The target was a WXG100 family protein from Verrucomicrobiota, possibly one domain of a longer chain. Proteins of this family are small, helical and exported by type VII secretion systems. Every structure and every outcome described here came from a structure prediction model; nothing was measured at the bench.

Target sequence: MSLHARNQLMALTKDLLRTWERTRSVWKDGKADAFERDYIKELESSVNRAVHGMEKLDVILKKVRKDCG

The starting binder was a nanobody of 118 residues, numbered, like the target, sequentially from the first residue shown.

Starting binder sequence: QVQLVESGGGLVQPGGSLRLSCVASGFTDSDYGLNWFRQAPGKEREFVAGVYGLFGVTYYADSVKGRFTVSRDDAKNTVYLQMNSLKPEDTGVYYCKRRYLGTSDDLWGQGTQVTVSS

Co-folded model of the target and the binder:
């Protein structure tokens, strides 16, 4: 259930970061530095928080299912 | 003081294996990354493999894909480069370089020599 969505989000984020690394190999100016700092780093942090939230929710839902089921 | 120290280089026969280490000391951040580069005599330094970020994303040059594996041990602040099926063209000085998202810097290690020769 929620693990599928979490896994998809992680996979997409890793693919985006690999693509960004390829871009950074040829785009090395201060605008690229700013974009990485302001958008890429923030995206990574936001996804990390979302992944942890999904993990916590999944634990709660599994416990409710066991207790109620 | 932040430093990167490479080790594990040496002389090896074609088809052999080596494991390089890059120890990061003086780092206070928990999400560091390290890229491996190599430089053969008379050639420019070239990217080999790297790992970075909160998710430990790995990235490889086509010339080493399937033969080399990069890994990170956060507890030891160490990144490893496992090199298998070594070829004479893998000969060179291997350097690690720090990689952070959102930061640009030129922190390099001093290098470790890898020689693949019969």
């Amino acid at each position: 259930m929620s693990l599928h969505a979490r896994n998809q989000l992680m996979a997409l984020t890793k693919d985006l970061l690999r693509t960004w690394e390829r871009t950074r190999s040829v785009w090395k100016d201060g605008k690229a530095d700013a974009f990485e700092r302001d958008y890429i780093k923030e995206l990574e942090s936001s996804v990390n928080r979302a992944v942890h939230g999904m993990e916590k929710l999944d634990v709660i839902l599994k416990k409710v299912r066991k207790d109620c089921g | 003081q932040v430093q990167l120290v490479e080790s594990g280089g040496g002389l090896v026969q074609p088809g052999g294996s080596l494991r390089l280490s890059c120890v990061a000391s003086g780092f206070t951040d928990s999400d560091y990354g390290l890229n491996w580069f190599r430089q053969a005599p008379g050639k420019e330094r070239e990217f080999v493999a790297g790992v970075y970020g909160l998710f430990g994303v790995t990235y490889y040059a086509d010339s080493v894909k399937g033969r080399f594996t990069v890994s990170r041990d956060d507890a030891k602040n160490t990144v490893y480069l496992q090199m298998n099926s070594l070829k004479p063209e893998d000969t060179g000085v291997y350097y690690c370089k720090r990689r952070y998202l959102g930061t640009s810097d030129d922190l390099w290690g001093q290098g470790t020599q890898v020689t693949v020769s019969s």

In its modelled pose, the starting design lay mainly across the target's helices. From the second binding loop, binder Tyr52 packed on target Glu21, binder Leu54 on Glu44 and Asn48, and binder Phe55 on a patch including Met10, Thr13 and Val47. Binder Val57 covered Leu17 and neighbouring side chains. In the third loop, binder Arg99 formed salt bridges with target Glu21 and Glu36, while binder Asp31, in the first loop, paired with target Lys41. This design was the first baseline.

**Step 1: phenylalanine in place of Leu54**

Binder Leu54 sat in the second loop, where its backbone hydrogen-bonded to target Glu44 and its side chain packed on Glu44 and Asn48. The mutation exchanged a branched aliphatic side chain for an aromatic ring.

Note on phenylalanine in place of Leu54: predicted binding went down sharply, and the baseline was unchanged. The model settled on no reliable pose for the variant, so its contacts could not explain the loss.

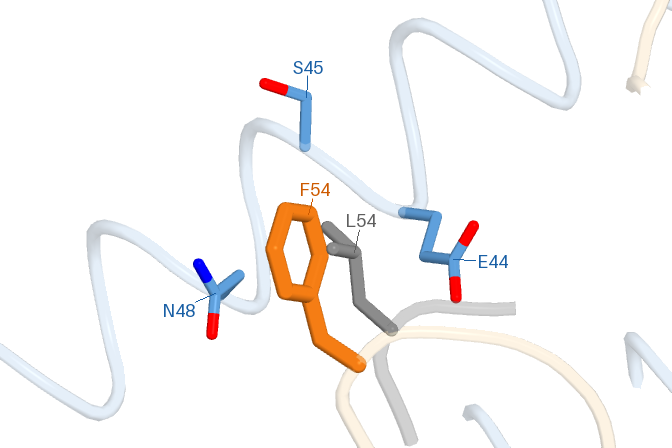
Phenylalanine (orange) in place of Leu54 (gray), with target residues Glu44, Ser45 and Asn48 in blue. Here and below, any dashes link polar atoms that lie close in one sampled model; the discussion ignores those that don't recur across predictions.

**Step 2: serine in place of Gly33**

Binder Gly33, in the first loop, made no steady contact with the target. The mutation added a small polar side chain.

When serine was introduced into the baseline in place of Gly33, predicted binding to the target improved, and the variant became the new baseline. Ser33 itself still made no steady contact. Nearby, binder Tyr52 now packed on target Trp20 and hydrogen-bonded to Glu36, and binder Arg99 packed on Arg24, while Phe55 no longer packed on Lys14. The benefit was therefore probably indirect, through neighbouring residues.

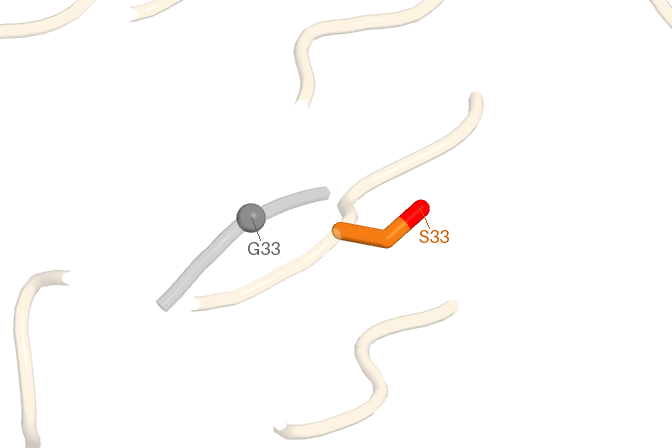
Serine in place of Gly33, with the old binder laid onto the new pose and no target residue close enough to be drawn.

**Step 3: tyrosine in place of Arg99**

In the baseline, binder Arg99 in the third loop held a salt bridge with target Glu36. It also packed on Arg24, despite the like charges. Tyrosine brought an aromatic ring but no positive charge.

The tyrosine form of the binder was predicted to grip the target far less tightly, and it was set aside. No trustworthy pose emerged. A likely reason is that tyrosine, being uncharged, could not replace the salt bridge to Glu36.

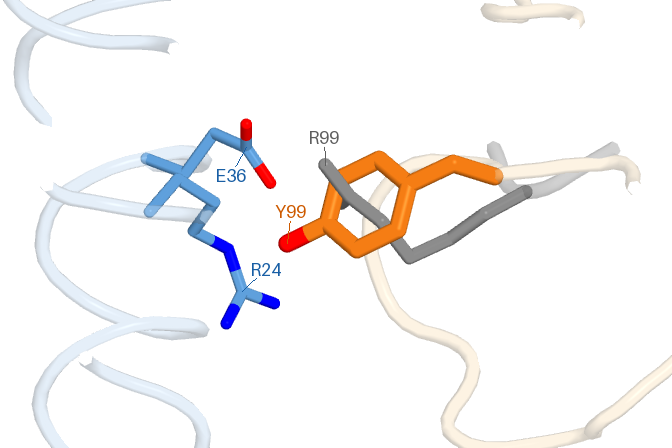
Tyrosine in place of Arg99, laid onto the earlier design's pose, with target residues Arg24 and Glu36.

**Step 4: tryptophan in place of Leu54**

This mutation returned to binder Leu54, still bonded through its backbone to target Glu44 and packed on Glu44 and Asn48. Tryptophan is larger than both leucine and phenylalanine.

Note on tryptophan in place of Leu54: predicted binding stayed about where it was, and the baseline was kept. The backbone hydrogen bond to Glu44 survived, but the side chain's steady packing was gone; elsewhere, binder Ser33 now packed on target Glu21. Because tryptophan was tolerated, size alone could not account for the failure of phenylalanine here.

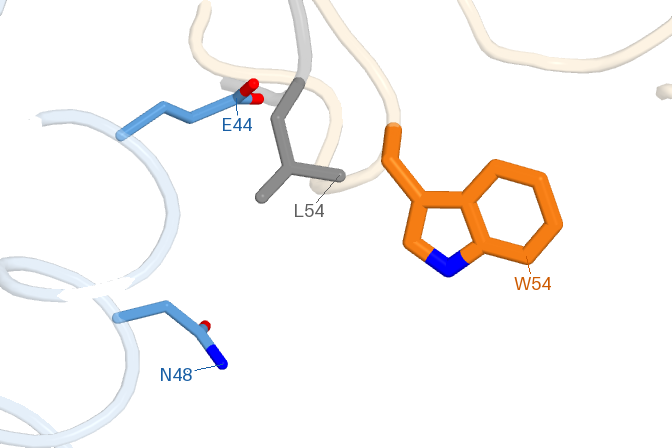
Tryptophan in place of Leu54, with target residues Glu44 and Asn48.

**Step 5: methionine in place of Leu54**

The same leucine, with the same contacts to target Glu44 and Asn48, was now exchanged for methionine, an unbranched and more flexible hydrophobic side chain.

When methionine was introduced into the baseline in place of Leu54, predicted binding improved, and the variant was carried forward as the new baseline. Met54 repeated leucine's contacts: the backbone bond to Glu44 and the packing on Glu44 and Asn48. The contact pattern therefore does not explain the gain, though methionine's flexibility may have allowed a slightly better fit.

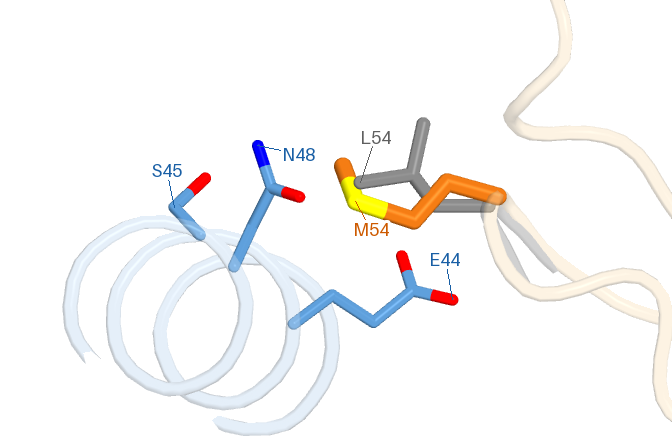
Methionine in place of Leu54, with target residues Glu44, Ser45 and Asn48.

**Step 6: isoleucine in place of Thr58**

Binder Thr58, near the end of the second loop, touched the target through its backbone, which hydrogen-bonded to target Arg18. Isoleucine has a similar branched shape but lacks the hydroxyl group.

The isoleucine form of the binder was predicted to grip the target about as tightly as before, so the baseline stood. The backbone bond to Arg18 remained. The hydroxyl had made no steady contact with the target, which probably explains why losing it mattered little.

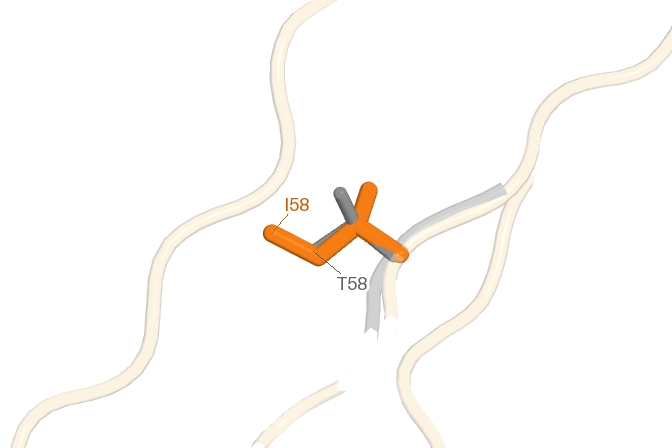
Isoleucine in place of Thr58, with no target residue close enough to be drawn.

**Step 7: serine in place of Gly53**

Binder Gly53 lay between Tyr52 and Met54 and came only marginally near target Glu44. Serine added a short side chain able to hydrogen-bond.

Note on serine in place of Gly53: predicted binding went down by a large margin, and the baseline was retained. Ser53 did form a hydrogen bond to Glu44, and binder Ser104 gained one to target Arg24. However, Met54 lost both its backbone bond to Glu44 and its packing on Asn48. The added side chain seems to have disturbed its neighbour, at a cost the new bonds did not repay.

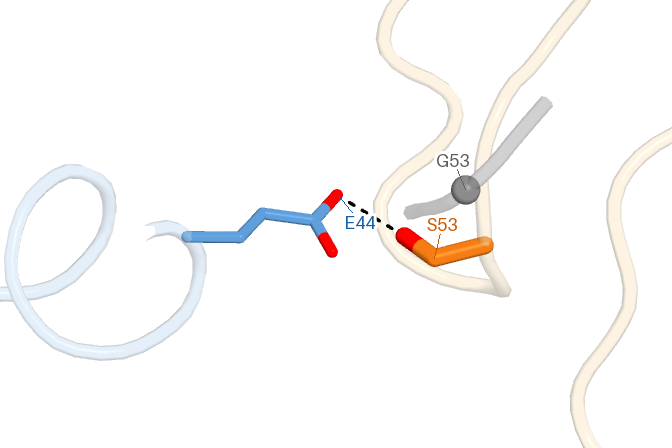
Serine in place of Gly53, with target residue Glu44.

**Step 8: serine in place of Leu34**

Binder Leu34, next to Ser33, had no steady contact with the target. The mutation replaced a hydrophobic side chain with a small polar one.

When serine was introduced into the baseline in place of Leu34, predicted binding held roughly steady, and the baseline did not change. Ser34 made no steady contact either, which fits a position that does not meet the target directly.

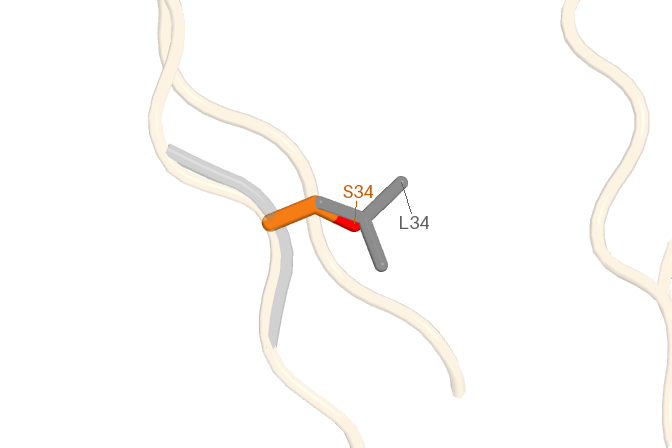
Serine in place of Leu34, with no target residue close enough to be drawn.

**Step 9: leucine in place of Phe55**

Binder Phe55 packed on target Met10, Thr13, Glu44, Val47 and Asn48. Leucine kept the hydrophobic character but gave up the ring.

The leucine form of the binder was predicted to grip the target less tightly, and it was not adopted. Leu55 packed only on Glu44 and Asn48, with a new backbone bond to Glu44. Binder Ser33 and Asn35 gained hydrogen bonds to target Glu21, but Tyr52 lost its bond to Trp20 and Met54 lost its packing. The smaller side chain probably covered too little of the patch around Met10 and Val47.

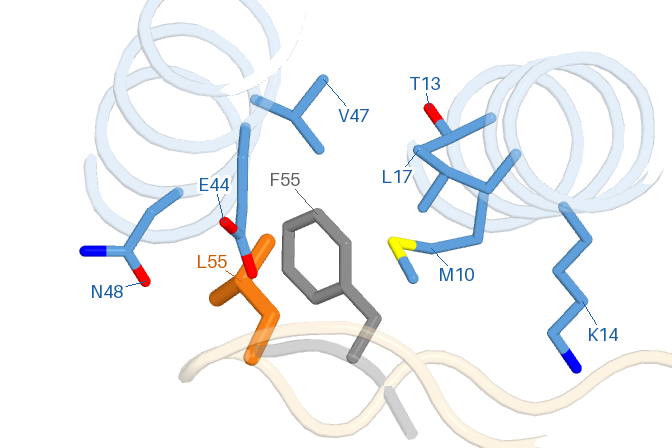
Leucine in place of Phe55, with target residues including Met10, Thr13, Glu44 and Val47.

**Step 10: arginine in place of Gly102**

Binder Gly102, in the third loop, hydrogen-bonded through its backbone to target Glu36. Arginine introduced a long, positively charged side chain.

Note on arginine in place of Gly102: predicted binding went down heavily, and the baseline stayed as it was. Arg102 packed on target Lys41, a residue of like charge, and the backbone bond to Glu36 disappeared. Binder Arg99 gained a salt bridge with Glu21, but Thr103 and Ser104 lost their hydrogen bonds to Arg24 and Asp33. A bulky side chain appears to have been poorly accommodated here, with charge repulsion a possible further penalty.

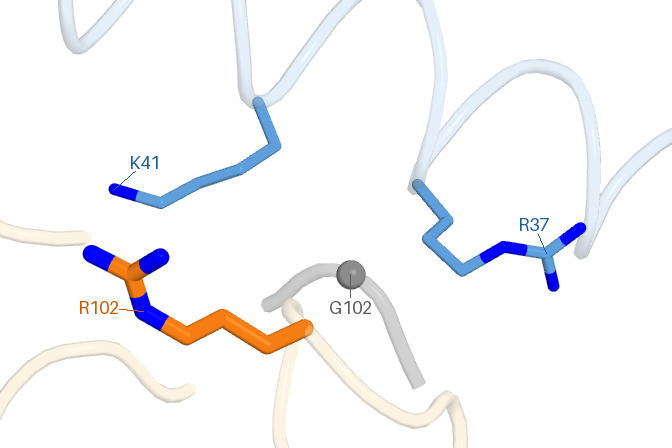
Arginine in place of Gly102, with the old binder laid onto the new pose and target residues Arg37 and Lys41.

**Step 11: threonine in place of Phe55**

Phe55 was tested again, with its packing on target Met10, Thr13, Glu44, Val47 and Asn48 intact in the baseline. Threonine is small and partly polar.

When threonine was introduced into the baseline in place of Phe55, predicted binding declined, and the mutation was dropped. Thr55 hydrogen-bonded to Glu44 through both backbone and side chain, but packed only on Glu44 and Val47. Binder Ser33, Asn35 and Tyr52 all gained bonds to Glu21, while Tyr52 lost its contacts with Trp20. As with leucine, the lost hydrophobic coverage probably outweighed the added polar contacts.

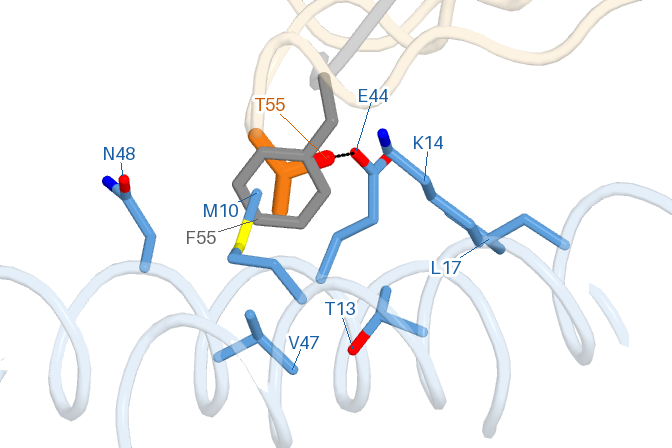
Threonine in place of Phe55, with target residues including Met10, Thr13, Glu44 and Val47.

**Step 12: phenylalanine in place of Arg99**

Binder Arg99 still held its salt bridge with target Glu36 and packed on Arg24. Phenylalanine offered a ring with neither charge nor hydroxyl.

The phenylalanine form of the binder was predicted to grip the target far less tightly, leaving the baseline in place. Again the model gave no dependable pose. As with tyrosine, the missing positive charge is the likeliest reason.

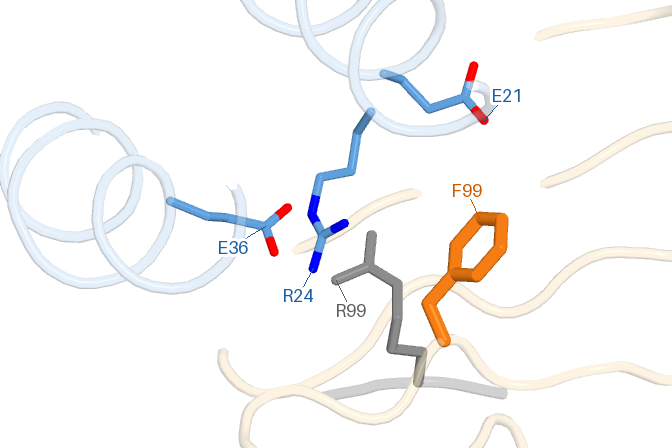
Phenylalanine in place of Arg99, laid onto the earlier design's pose, with target residues Glu21, Arg24 and Glu36.

**Step 13: leucine in place of Tyr52**

Binder Tyr52 packed on target Leu17, Trp20 and Glu21, and hydrogen-bonded to Trp20 and Glu36. Leucine could offer hydrophobic packing only.

Note on leucine in place of Tyr52: predicted binding went down greatly, and the baseline held. Leu52 still packed on Leu17 and Glu21, but contact with Trp20 and both hydrogen bonds were lost. New contacts to Glu21 from Ser33 and Arg99, and to Lys28 from Asp106, did not make up for this. Leucine has neither a ring nor a hydroxyl, which probably explains the loss.

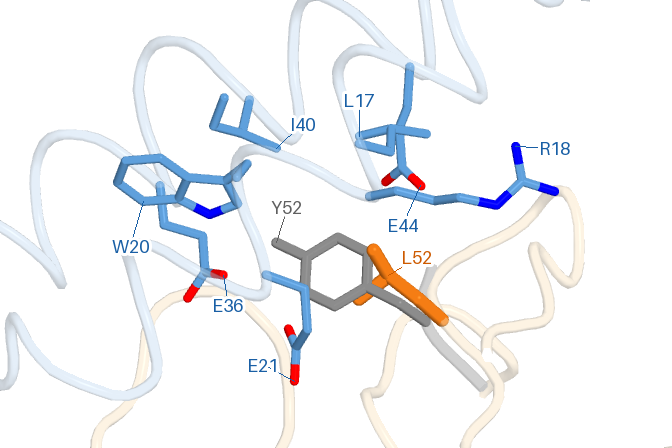
Leucine in place of Tyr52, with target residues including Leu17, Trp20, Glu21 and Glu36.

**Step 14: isoleucine in place of Gly102**

Gly102 of the binder, with its backbone bond to target Glu36, was this time exchanged for a branched, uncharged residue.

When isoleucine was introduced into the baseline in place of Gly102, predicted binding declined steeply, and the baseline was not replaced. No pose could be relied on. Since isoleucine carries no charge, repulsion cannot be the whole story at this position; side-chain bulk is the simpler inference for both variants.

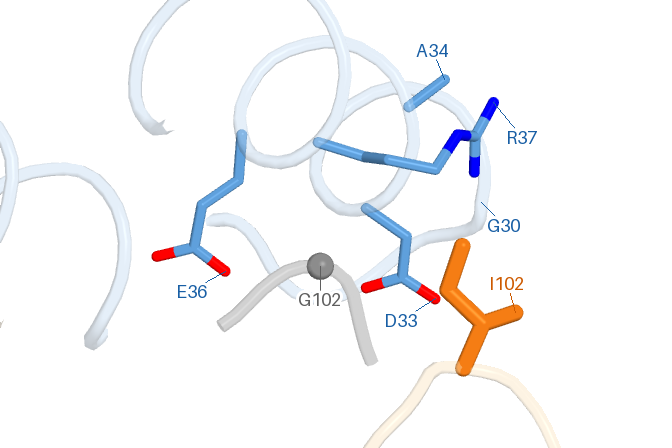
Isoleucine in place of Gly102, laid onto the earlier design's pose, with target residues including Asp33, Glu36 and Arg37.

**Step 15: glutamine in place of Tyr52**

Tyr52 of the binder, in contact with target Leu17, Trp20, Glu21 and Glu36, was replaced by glutamine, which is polar and can hydrogen-bond but has no ring.

The glutamine form of the binder was predicted to grip the target far less tightly, and it was rejected. Only packing on Glu21 remained. Polarity without an aromatic ring was apparently no substitute for tyrosine.

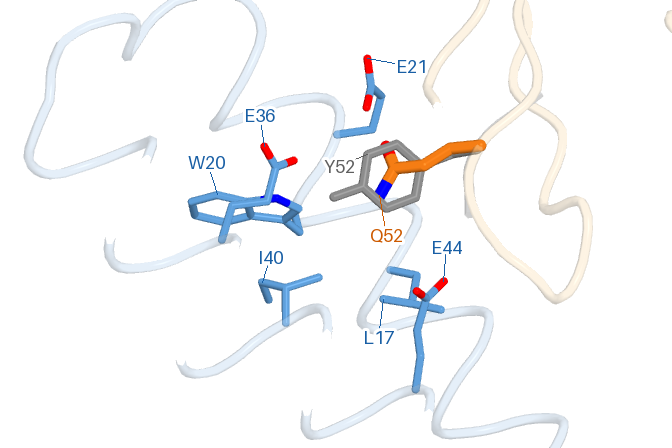
Glutamine in place of Tyr52, with target residues including Leu17, Trp20, Glu21 and Glu36.

**Step 16: tryptophan in place of Thr58**

Binder Thr58 still bonded through its backbone to target Arg18. Tryptophan put a very large aromatic side chain at this position.

Note on tryptophan in place of Thr58: predicted binding went down, and the baseline was left unaltered. The bond to Arg18 was lost, and Trp58 made only a marginal approach to Lys14. Binder Ser33 and Asn35 gained bonds to Glu21, but Met54 lost its packing on Glu44 and Asn48. Isoleucine had been tolerated here, so tryptophan's greater bulk is the probable cause.

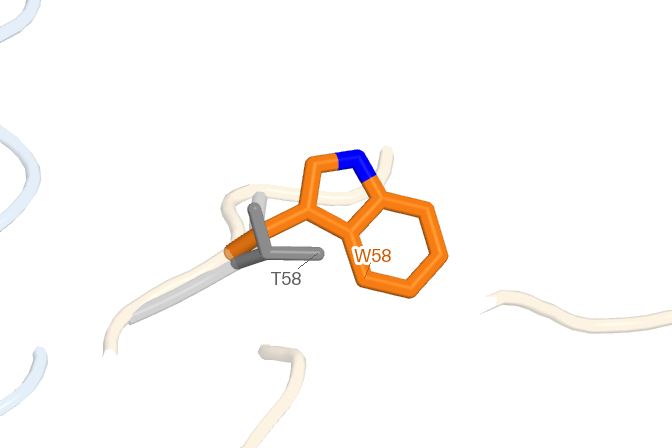
Tryptophan in place of Thr58, with the old binder laid onto the new pose and no target residue close enough to be drawn.

**The final design and what the target favors**

The best design carried two mutations, serine in place of Gly33 and methionine in place of Leu54. It was predicted to bind far better than the starting design, although its modelled interface was only moderately confident.

Final binder sequence: QVQLVESGGGLVQPGGSLRLSCVASGFTDSDYSLNWFRQAPGKEREFVAGVYGMFGVTYYADSVKGRFTVSRDDAKNTVYLQMNSLKPEDTGVYYCKRRYLGTSDDLWGQGTQVTVSS

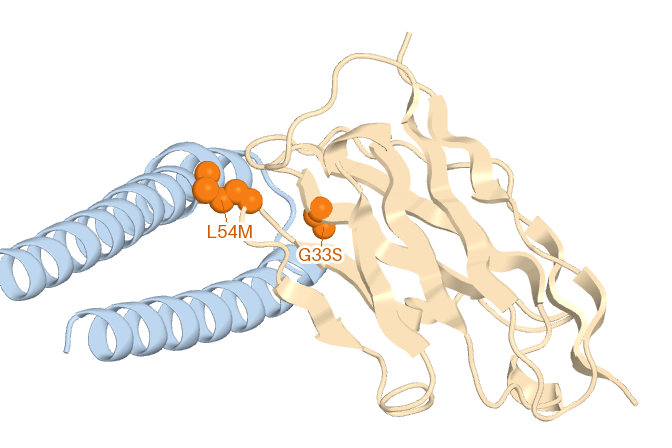
The whole final complex, with the target in pale blue, the binder in pale orange and the changed side chains, Ser33 and Met54, as orange spheres.

The predictions favor a binder that combines aromatic packing with one well-placed positive charge. Position 52 called for tyrosine, which both packs and hydrogen-bonds around target Trp20 and Glu36; neither leucine nor glutamine could stand in. Position 55 favored phenylalanine over the patch formed by Met10, Thr13 and Val47, and smaller side chains lost ground even when they gained polar contacts. Position 99 favored arginine facing Glu36, and both uncharged aromatic replacements failed badly.

Position 54 was harder to read. Methionine was preferred to leucine, tryptophan matched leucine and phenylalanine did poorly, so no simple rule of size or aromaticity applies. Glycine was favored at positions 53 and 102, where every side chain tried was costly. Position 58 accepted threonine or isoleucine but not tryptophan, which suggests a moderate side chain that preserves the backbone bond to Arg18. Serine helped at position 33 without steady contact of its own, while position 34 was indifferent to the one change tried.

Against this target, then, the predictions advise against removing the charge at 99, trimming the aromatic residues at 52 and 55, or adding side chains at 53 and 102. They also caution against counting new hydrogen bonds as gains in themselves, since several weaker variants formed them while losing established contacts.